# A minibinder on a bacterial DUF488 domain-containing protein

The starting design is a 92-residue minibinder that lays its third helix across a bacterial DUF488 domain-containing protein. All structures and binding outcomes here are computed estimates, and none has been tested experimentally.

Target sequence: MRFYTIGVYGSTEQSFFDKLKENKIDTFCDIRQRRGVRGKKYAYVNSLYLQKKLKECGIRYLYVPNLAPTSEIRNIQKKTDKKDNISKSNRVQISKDFELEYKNKVLSTFDFDSFITNLETSSAATNVVLFCVEETAEACHRSIVANALHLKYNNFIKNL

Starting binder: SLKEEVKAMSKEDLIALNKKLEKILDKRFEEGKAAGKSSEEALHDLKDVYLLMFFIQLLIQYKNGELEDDDEYAIDDEFISEIVELIEEVLQ

This is the structural model for those sequences.
């Protein structure tokens, strides 16, 4: 099973879905706490439209809320961003405090073996993408999840 | 005004509106297909209907006390005005 990551900031609808098709993604894991963005620019990742669009592309959508950061964890990064005077869309890397808290409170209780088993048995998943909105994987918890999967299973990882 | 009507809508009214929008989605998708559009083209033409439904879901969450108070999802006069504009575009 091959894992990918994808963000939305900096993309167009065409470029976003073309990346999924070009890499033959069959399963799309939404790991966001809040499954939408305001405004029209990135509305193609608002969950209602996103699910319909993925279905038309032959891609299975899975919501994985147990991998989402909690509000408290998200606030750690919001405070660091505000202190550094950066926007979420301009962030290039998550803080060490965010990473530590996310690992200790989210990943420590996440059942990776059940997650993998469900992907294999329920969808025969081969190419799985982890999604959150940030432009780079390093700005987002998706990079922490991808690294944890790689360390545990020694599987292919690629940031799209 | 329509803006005041949206502000005054109950949670039940908002849920009913989204059920109506689902029926509009289904009808317009089938109309697009009957007019010769691909499924992808027909879906793409419905983006504003999906956006309106998302905004109505946020408002339902707000009335349930389920919406976090932050700048990204603030329920303010500008947000309500965005909903009004989408209603006018979608429902005429």
């Amino acid at each position: 099973m091959r894992f990918y990551t994808i963000g939305v900031y900096g993309s167009t609808e065409q470029s976003f879905f073309d990346k999924l098709k070009e890499n033959k993604i069959d399963t799309f894991c939404d790991i966001r706490q809040r499954r939408g963005v305001r405004g029209k620019k990135y509305a193609y990742v608002n969950s209602l439209y996103l699910q319909k669009k993925l279905k038309e592309c032959g891609i299975r959508y899975l919501y994985v809320p147990n991998l989402a950061p909690t509000s408290e964890i998200r606030n750690i990064q919001k405070k660091t961003d505000k202190k550094d005077n950066i926007s979420k869309s301009n962030r290039v890397q998550i803080s060490k405090d965010f990473e530590l808290e996310y690992k200790n409170k989210v990943l420590s209780t996440f059942d990776f073996d059940s997650f993998i088993t469900n992907l294999e048995t329920s969808s025969a998943a081969t190419n799985v993408v982890l999604f959150c909105v940030e432009e780079t994987a390093e700005a987002c918890h998706r990079s922490i999840v991808a690294n944890a999967l790689h360390l545990k299973y020694n599987n292919f990882i690629k940031n799209l | 005004s329509l803006k005041e009507e949206v502000k005054a809508m109950s949670k039940e009214d908002l849920i009913a509106l989204n059920k109506k929008l689902e029926k509009i989605l289904d009808k317009r998708f089938e109309e697009g297909k009957a007019a010769g559009k691909s499924s992808e083209e027909a879906l793409h033409d419905l983006k504003d209907v999906y956006l309106l439904m998302f905004f109505i879901q946020l408002l339902i969450q707000y009335k349930n006390g389920e919406l976090e108070d932050d700048d990204e999802y603030a329920i303010d006069d500008e947000f309500i005005s965005e909903i009004v504009e989408l209603i006018e575009e979608v429902l005429q």

From helix 3, the binder's Leu43 and Tyr50 rest against the target's Tyr49 and Lys52, while Phe54 covers the target's Gly36, Val37 and Asn46. An acidic binder loop follows, with Glu68, Asp70 and Glu72 facing the target's Arg34, Arg74, Lys78 and Lys88. Helix 4 meets the target's Arg38 and Lys40.

Each step makes substitutions in the template, the best design so far, and is compared with it.

## L43R/E72Q

What do arginine at 43 and glutamine at 72 do? The design ranks worse. Binder Arg43 forms a salt bridge with the target's Glu56 but leaves Lys53. Uncharged Gln72 touches the target's Val37 and gives up the salt bridges to Arg34 and Lys88. Either substitution could be responsible.

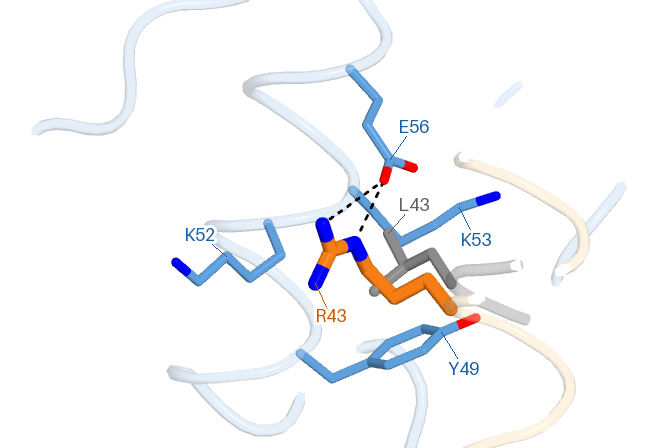
L43R, with the old side chain in gray, the new in orange, and target Tyr49, Lys52, Lys53 and Glu56 in blue. Each close-up shows one of several predicted models, with close polar atoms joined by dashes; the text goes by what most predictions agree on, which may be fewer bonds.

## E72I

How does isoleucine at 72 fare? Predicted binding is reduced. The salt bridges to the target's Arg34 and Lys88 disappear, and binder Ile72 finds no lasting partner. A hydrocarbon side chain seems poorly suited to this basic patch.

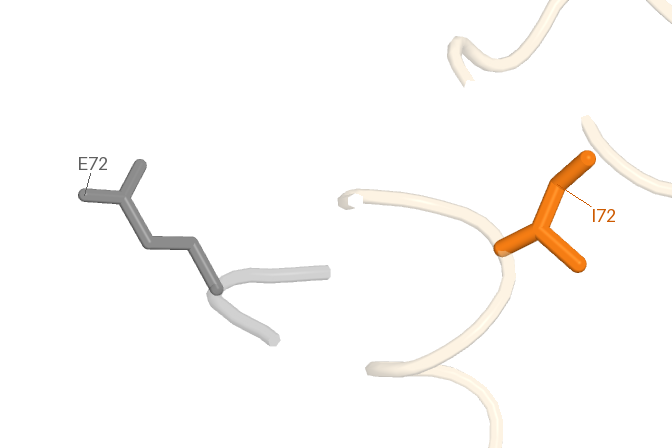
E72I, with the old binder overlaid on the new pose and no target residue near enough to draw.

## E40I/F54E

What follows from isoleucine at 40 and glutamate at 54? Predicted binding is essentially unchanged. Binder Ile40 leans on the target's Lys53, replacing a salt bridge. Binder Glu54 leaves the target's Gly36 and Val37 and hydrogen-bonds to the backbone of Ser47 and Leu48. Gains and losses may cancel, and the template stays.

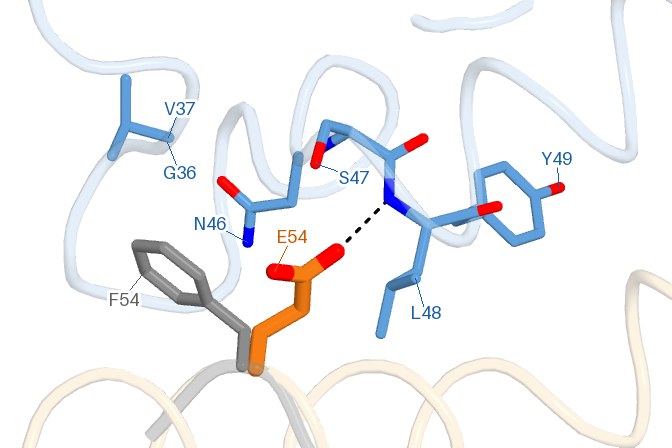
F54E beside target Gly36, Val37, Asn46, Ser47, Leu48 and Tyr49.

## L43N/E72D

And asparagine at 43 with aspartate at 72? This is expected to be a weaker binder. Binder Asn43 trades leucine's contacts with the target's Tyr49, Lys52 and Lys53 for a hydrogen bond to Glu56. The shorter Asp72 still reaches the target's Lys88 but not Arg34. Both losses plausibly contribute.

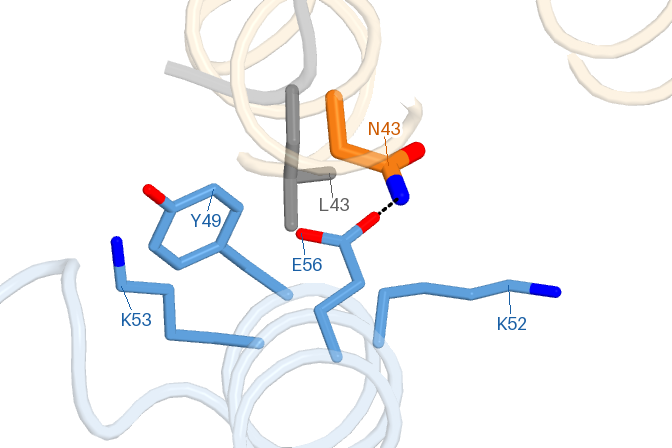
L43N with target Tyr49, Lys52, Lys53 and Glu56.

## E68R/F79Y

Where do arginine at 68 and tyrosine at 79 leave the design? It scores below the template. Binder Arg68 loses glutamate's hydrogen bond to the target's Ser71 and salt bridge to Arg74, while Tyr79 stays against the target's Arg38. Reversing a charge near a basic surface is the likelier cause, though it is not isolated.

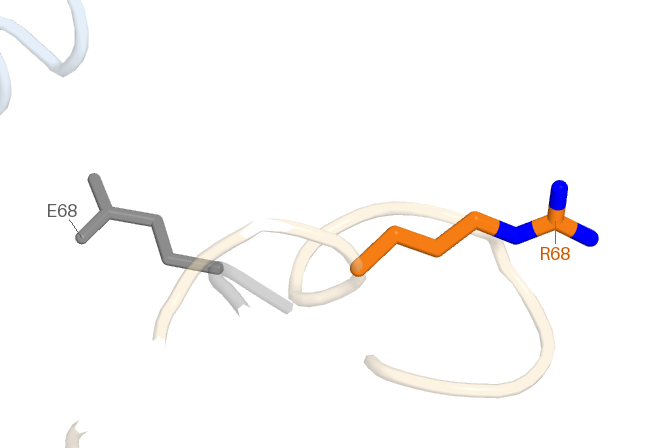
E68R, with the old binder superposed on the new pose and no target residue within drawing range.

## Y50F

What happens when binder Tyr50 becomes phenylalanine? The substitution is predicted to be neutral and is not kept. The ring still sits against the target's Leu48, Tyr49 and Lys52, which suggests that the hydroxyl adds little.

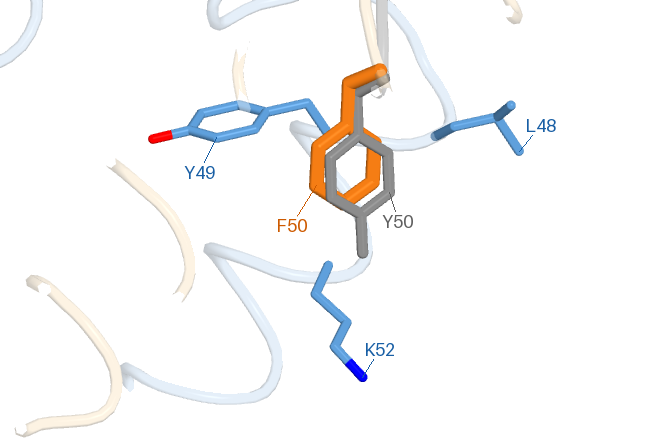
Y50F against target Leu48, Tyr49 and Lys52.

## K47L

How does leucine do in place of binder Lys47? Predicted binding is improved, and this design becomes the template. Leu47 gives up a salt bridge with the target's Glu13, keeps Tyr49 and adds Ala43. A branched nonpolar side chain probably fits between that ring and methyl group better than flexible lysine, and exposed salt bridges often contribute little.

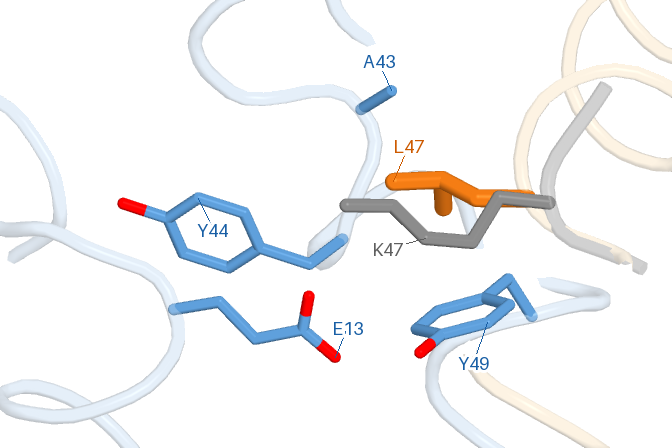
K47L among target Glu13, Ala43, Tyr44 and Tyr49.

## L43I/A74P

What comes of isoleucine at 43 and proline at 74? The pair ranks worse. Binder Ile43 keeps the target's Tyr49 but shifts from Lys52 and Lys53 to Glu56. Binder Pro74 retains the backbone hydrogen bond to the target's Arg38, yet nearby Glu68 loses its salt bridge to the target's Arg74. Proline may constrain the loop awkwardly, but this step cannot separate the substitutions.

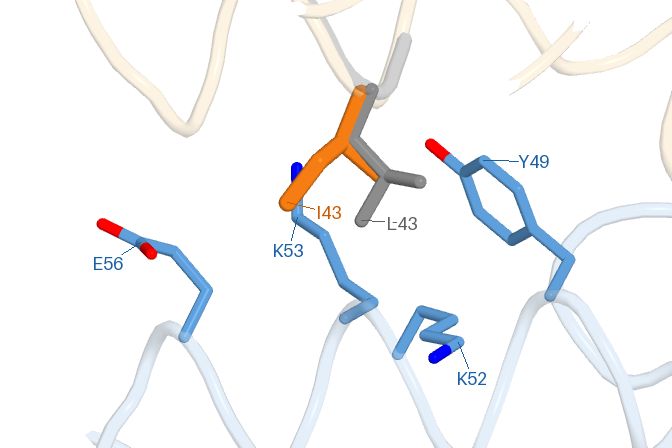
L43I near target Tyr49, Lys52, Lys53 and Glu56.

## S39G/F54Y

What about glycine at 39 and tyrosine at 54? The design ranks about level, so the template stands. Binder Gly39 lacks the hydroxyl that serine offered the target's Glu56. Binder Tyr54 keeps the target's Gly36 and Asn46 but loses Val37, and its hydroxyl gains no hydrogen bond.

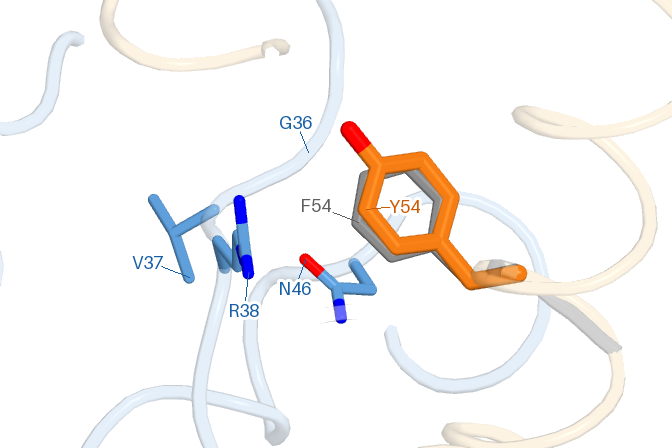
F54Y beside target Gly36, Val37, Arg38 and Asn46.

## L47K/F54D

How do lysine at 47 and aspartate at 54 compare? Together they are predicted to be deleterious. Binder Lys47 regains the target's Glu13 and loses Ala43. Binder Asp54 leaves the target's Gly36 and Val37 to hydrogen-bond with the backbone of Ser47, Leu48 and Tyr49. Undoing K47L could explain the drop, so aspartate's share is uncertain.

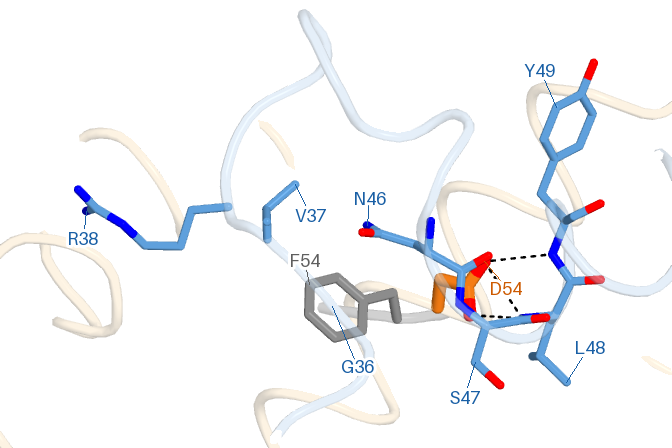
F54D with target Gly36, Val37, Asn46, Ser47, Leu48 and Tyr49.

## D70E/E82Y

What is the effect of glutamate at 70 and tyrosine at 82? Predicted binding is reduced. Binder Glu70 preserves the salt bridges to the target's Arg34, Arg74 and Lys78, and Tyr82, like the glutamate it replaces, only grazes the target. These contacts offer no clear explanation, although binder Glu68 again loses the target's Arg74.

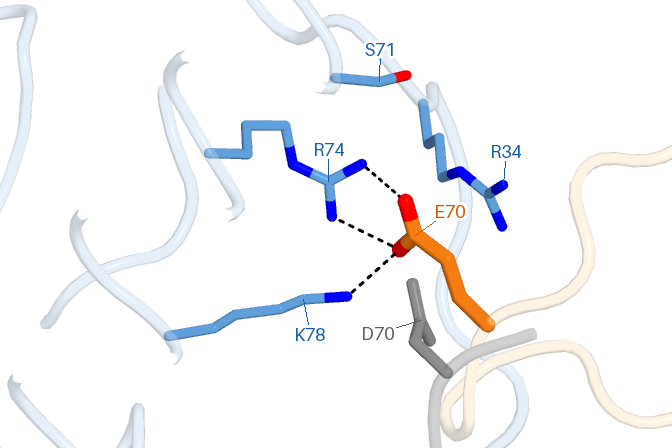
D70E facing target Arg34, Ser71, Arg74 and Lys78.

## L43I

What does isoleucine at 43 do alone? It is predicted to be neutral, and leucine stays. Binder Ile43 rests on the target's Tyr49, Lys52 and Glu56, so either branched side chain appears to serve. This points to proline, or its combination with isoleucine, as the liability in L43I/A74P.

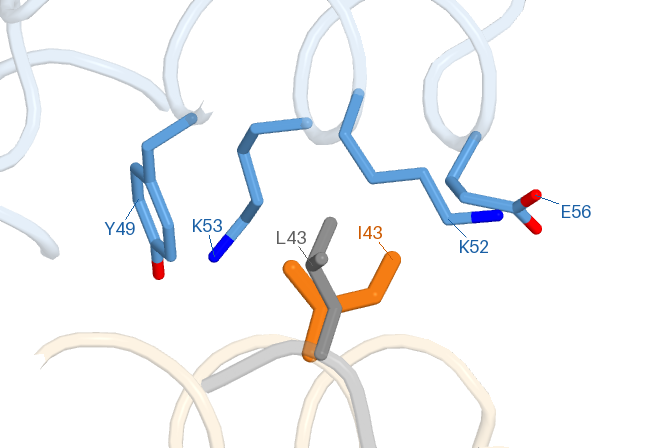
L43I alongside target Tyr49, Lys52, Lys53 and Glu56.

## F79M

How does methionine at 79 perform? Predicted binding is about the same, and phenylalanine is retained. Binder Met79 lies along the target's Arg38 as the ring did, while salt bridges from the acidic loop reshuffle. Nonpolar bulk seems sufficient here.

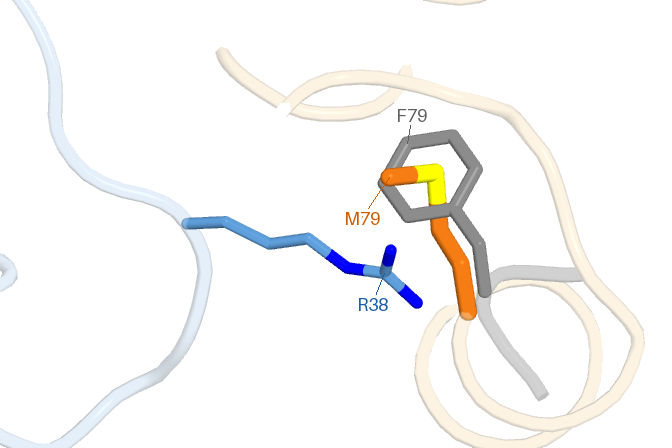
F79M next to target Arg38.

## L47K/A74E

What results from lysine at 47 and glutamate at 74? The design scores below the template. Binder Lys47 again exchanges the target's Ala43 for Glu13. Binder Glu74 keeps the backbone hydrogen bond to the target's Arg38 without adding a salt bridge. The outcome fits a preference for Leu47 and leaves glutamate's own effect open.

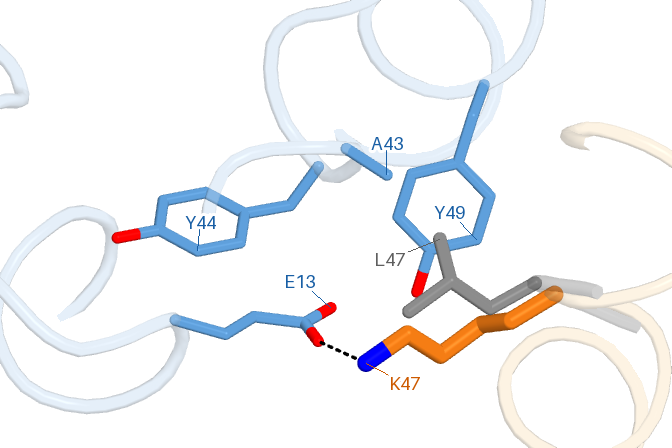
L47K among target Glu13, Ala43, Tyr44 and Tyr49.

## L51N/F54Y

What do asparagine at 51 and tyrosine at 54 bring? This is expected to be a stronger binder, and it becomes the template. Binder Asn51 exchanges leucine's contacts with the target's Gly39, Lys40 and Ala43 for a hydrogen bond to Asn46. Binder Tyr54 now spans the target's Arg35, Gly36, Asn46 and Leu48, and hydrogen-bonds to the Gly36 backbone. That bond was absent in S39G/F54Y, so Asn51 may help the ring settle, but neither substitution was tried alone.

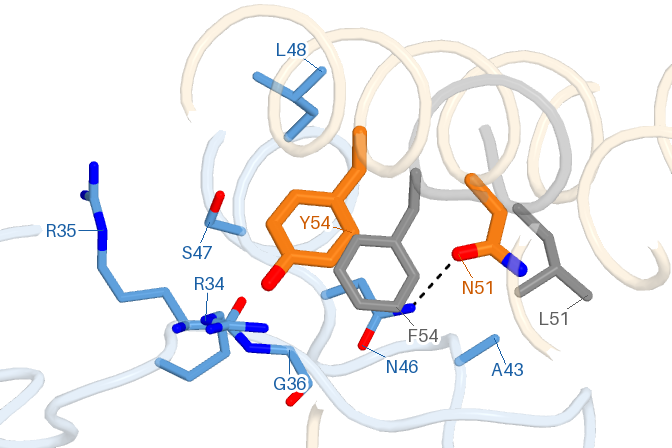
L51N/F54Y with target Arg34, Arg35, Gly36, Ala43, Asn46, Ser47 and Leu48.

## The final design

The best design overall carries K47L/L51N/F54Y. It ranks far better than the start, and its interface is predicted with confidence.

Final binder: SLKEEVKAMSKEDLIALNKKLEKILDKRFEEGKAAGKSSEEALHDLLDVYNLMYFIQLLIQYKNGELEDDDEYAIDDEFISEIVELIEEVLQ

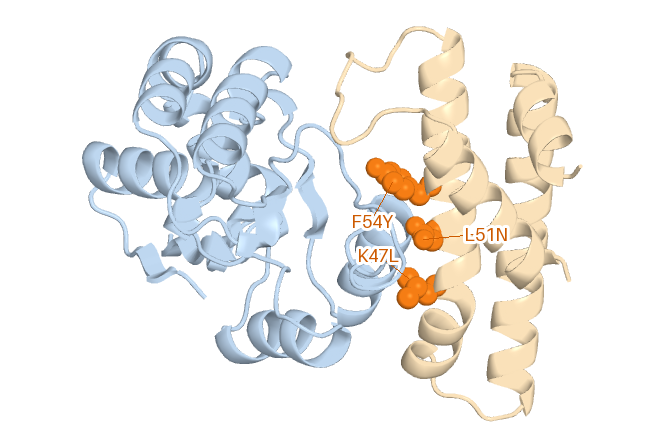
The final complex, with the target pale blue, the binder pale orange and the substituted side chains as orange spheres.

## What this target wants

The predictions favor nonpolar side chains on helix 3 around the target's Tyr49: leucine or isoleucine at binder position 43, leucine at 47, and tyrosine or phenylalanine at 50. Further along, they favor Asn51 together with Tyr54, hydrogen-bonding to the target's Asn46 and the Gly36 backbone.

The target's basic surface appears to want acids. In the final model, binder Asp70 and Glu72 engage the target's Arg74 and Lys78, with Glu72 also reaching Lys88. Binder Asp76 and Glu82 pair with the target's Arg38, and Asp48 and Glu89 with its Lys40. Phenylalanine or methionine suits binder position 79.

The clearest things to avoid in the binder are lysine at 47 and isoleucine at 72. Arginine or asparagine at 43, arginine at 68, proline at 74 and D70E/E82Y also look unfavorable, though that evidence comes from paired substitutions.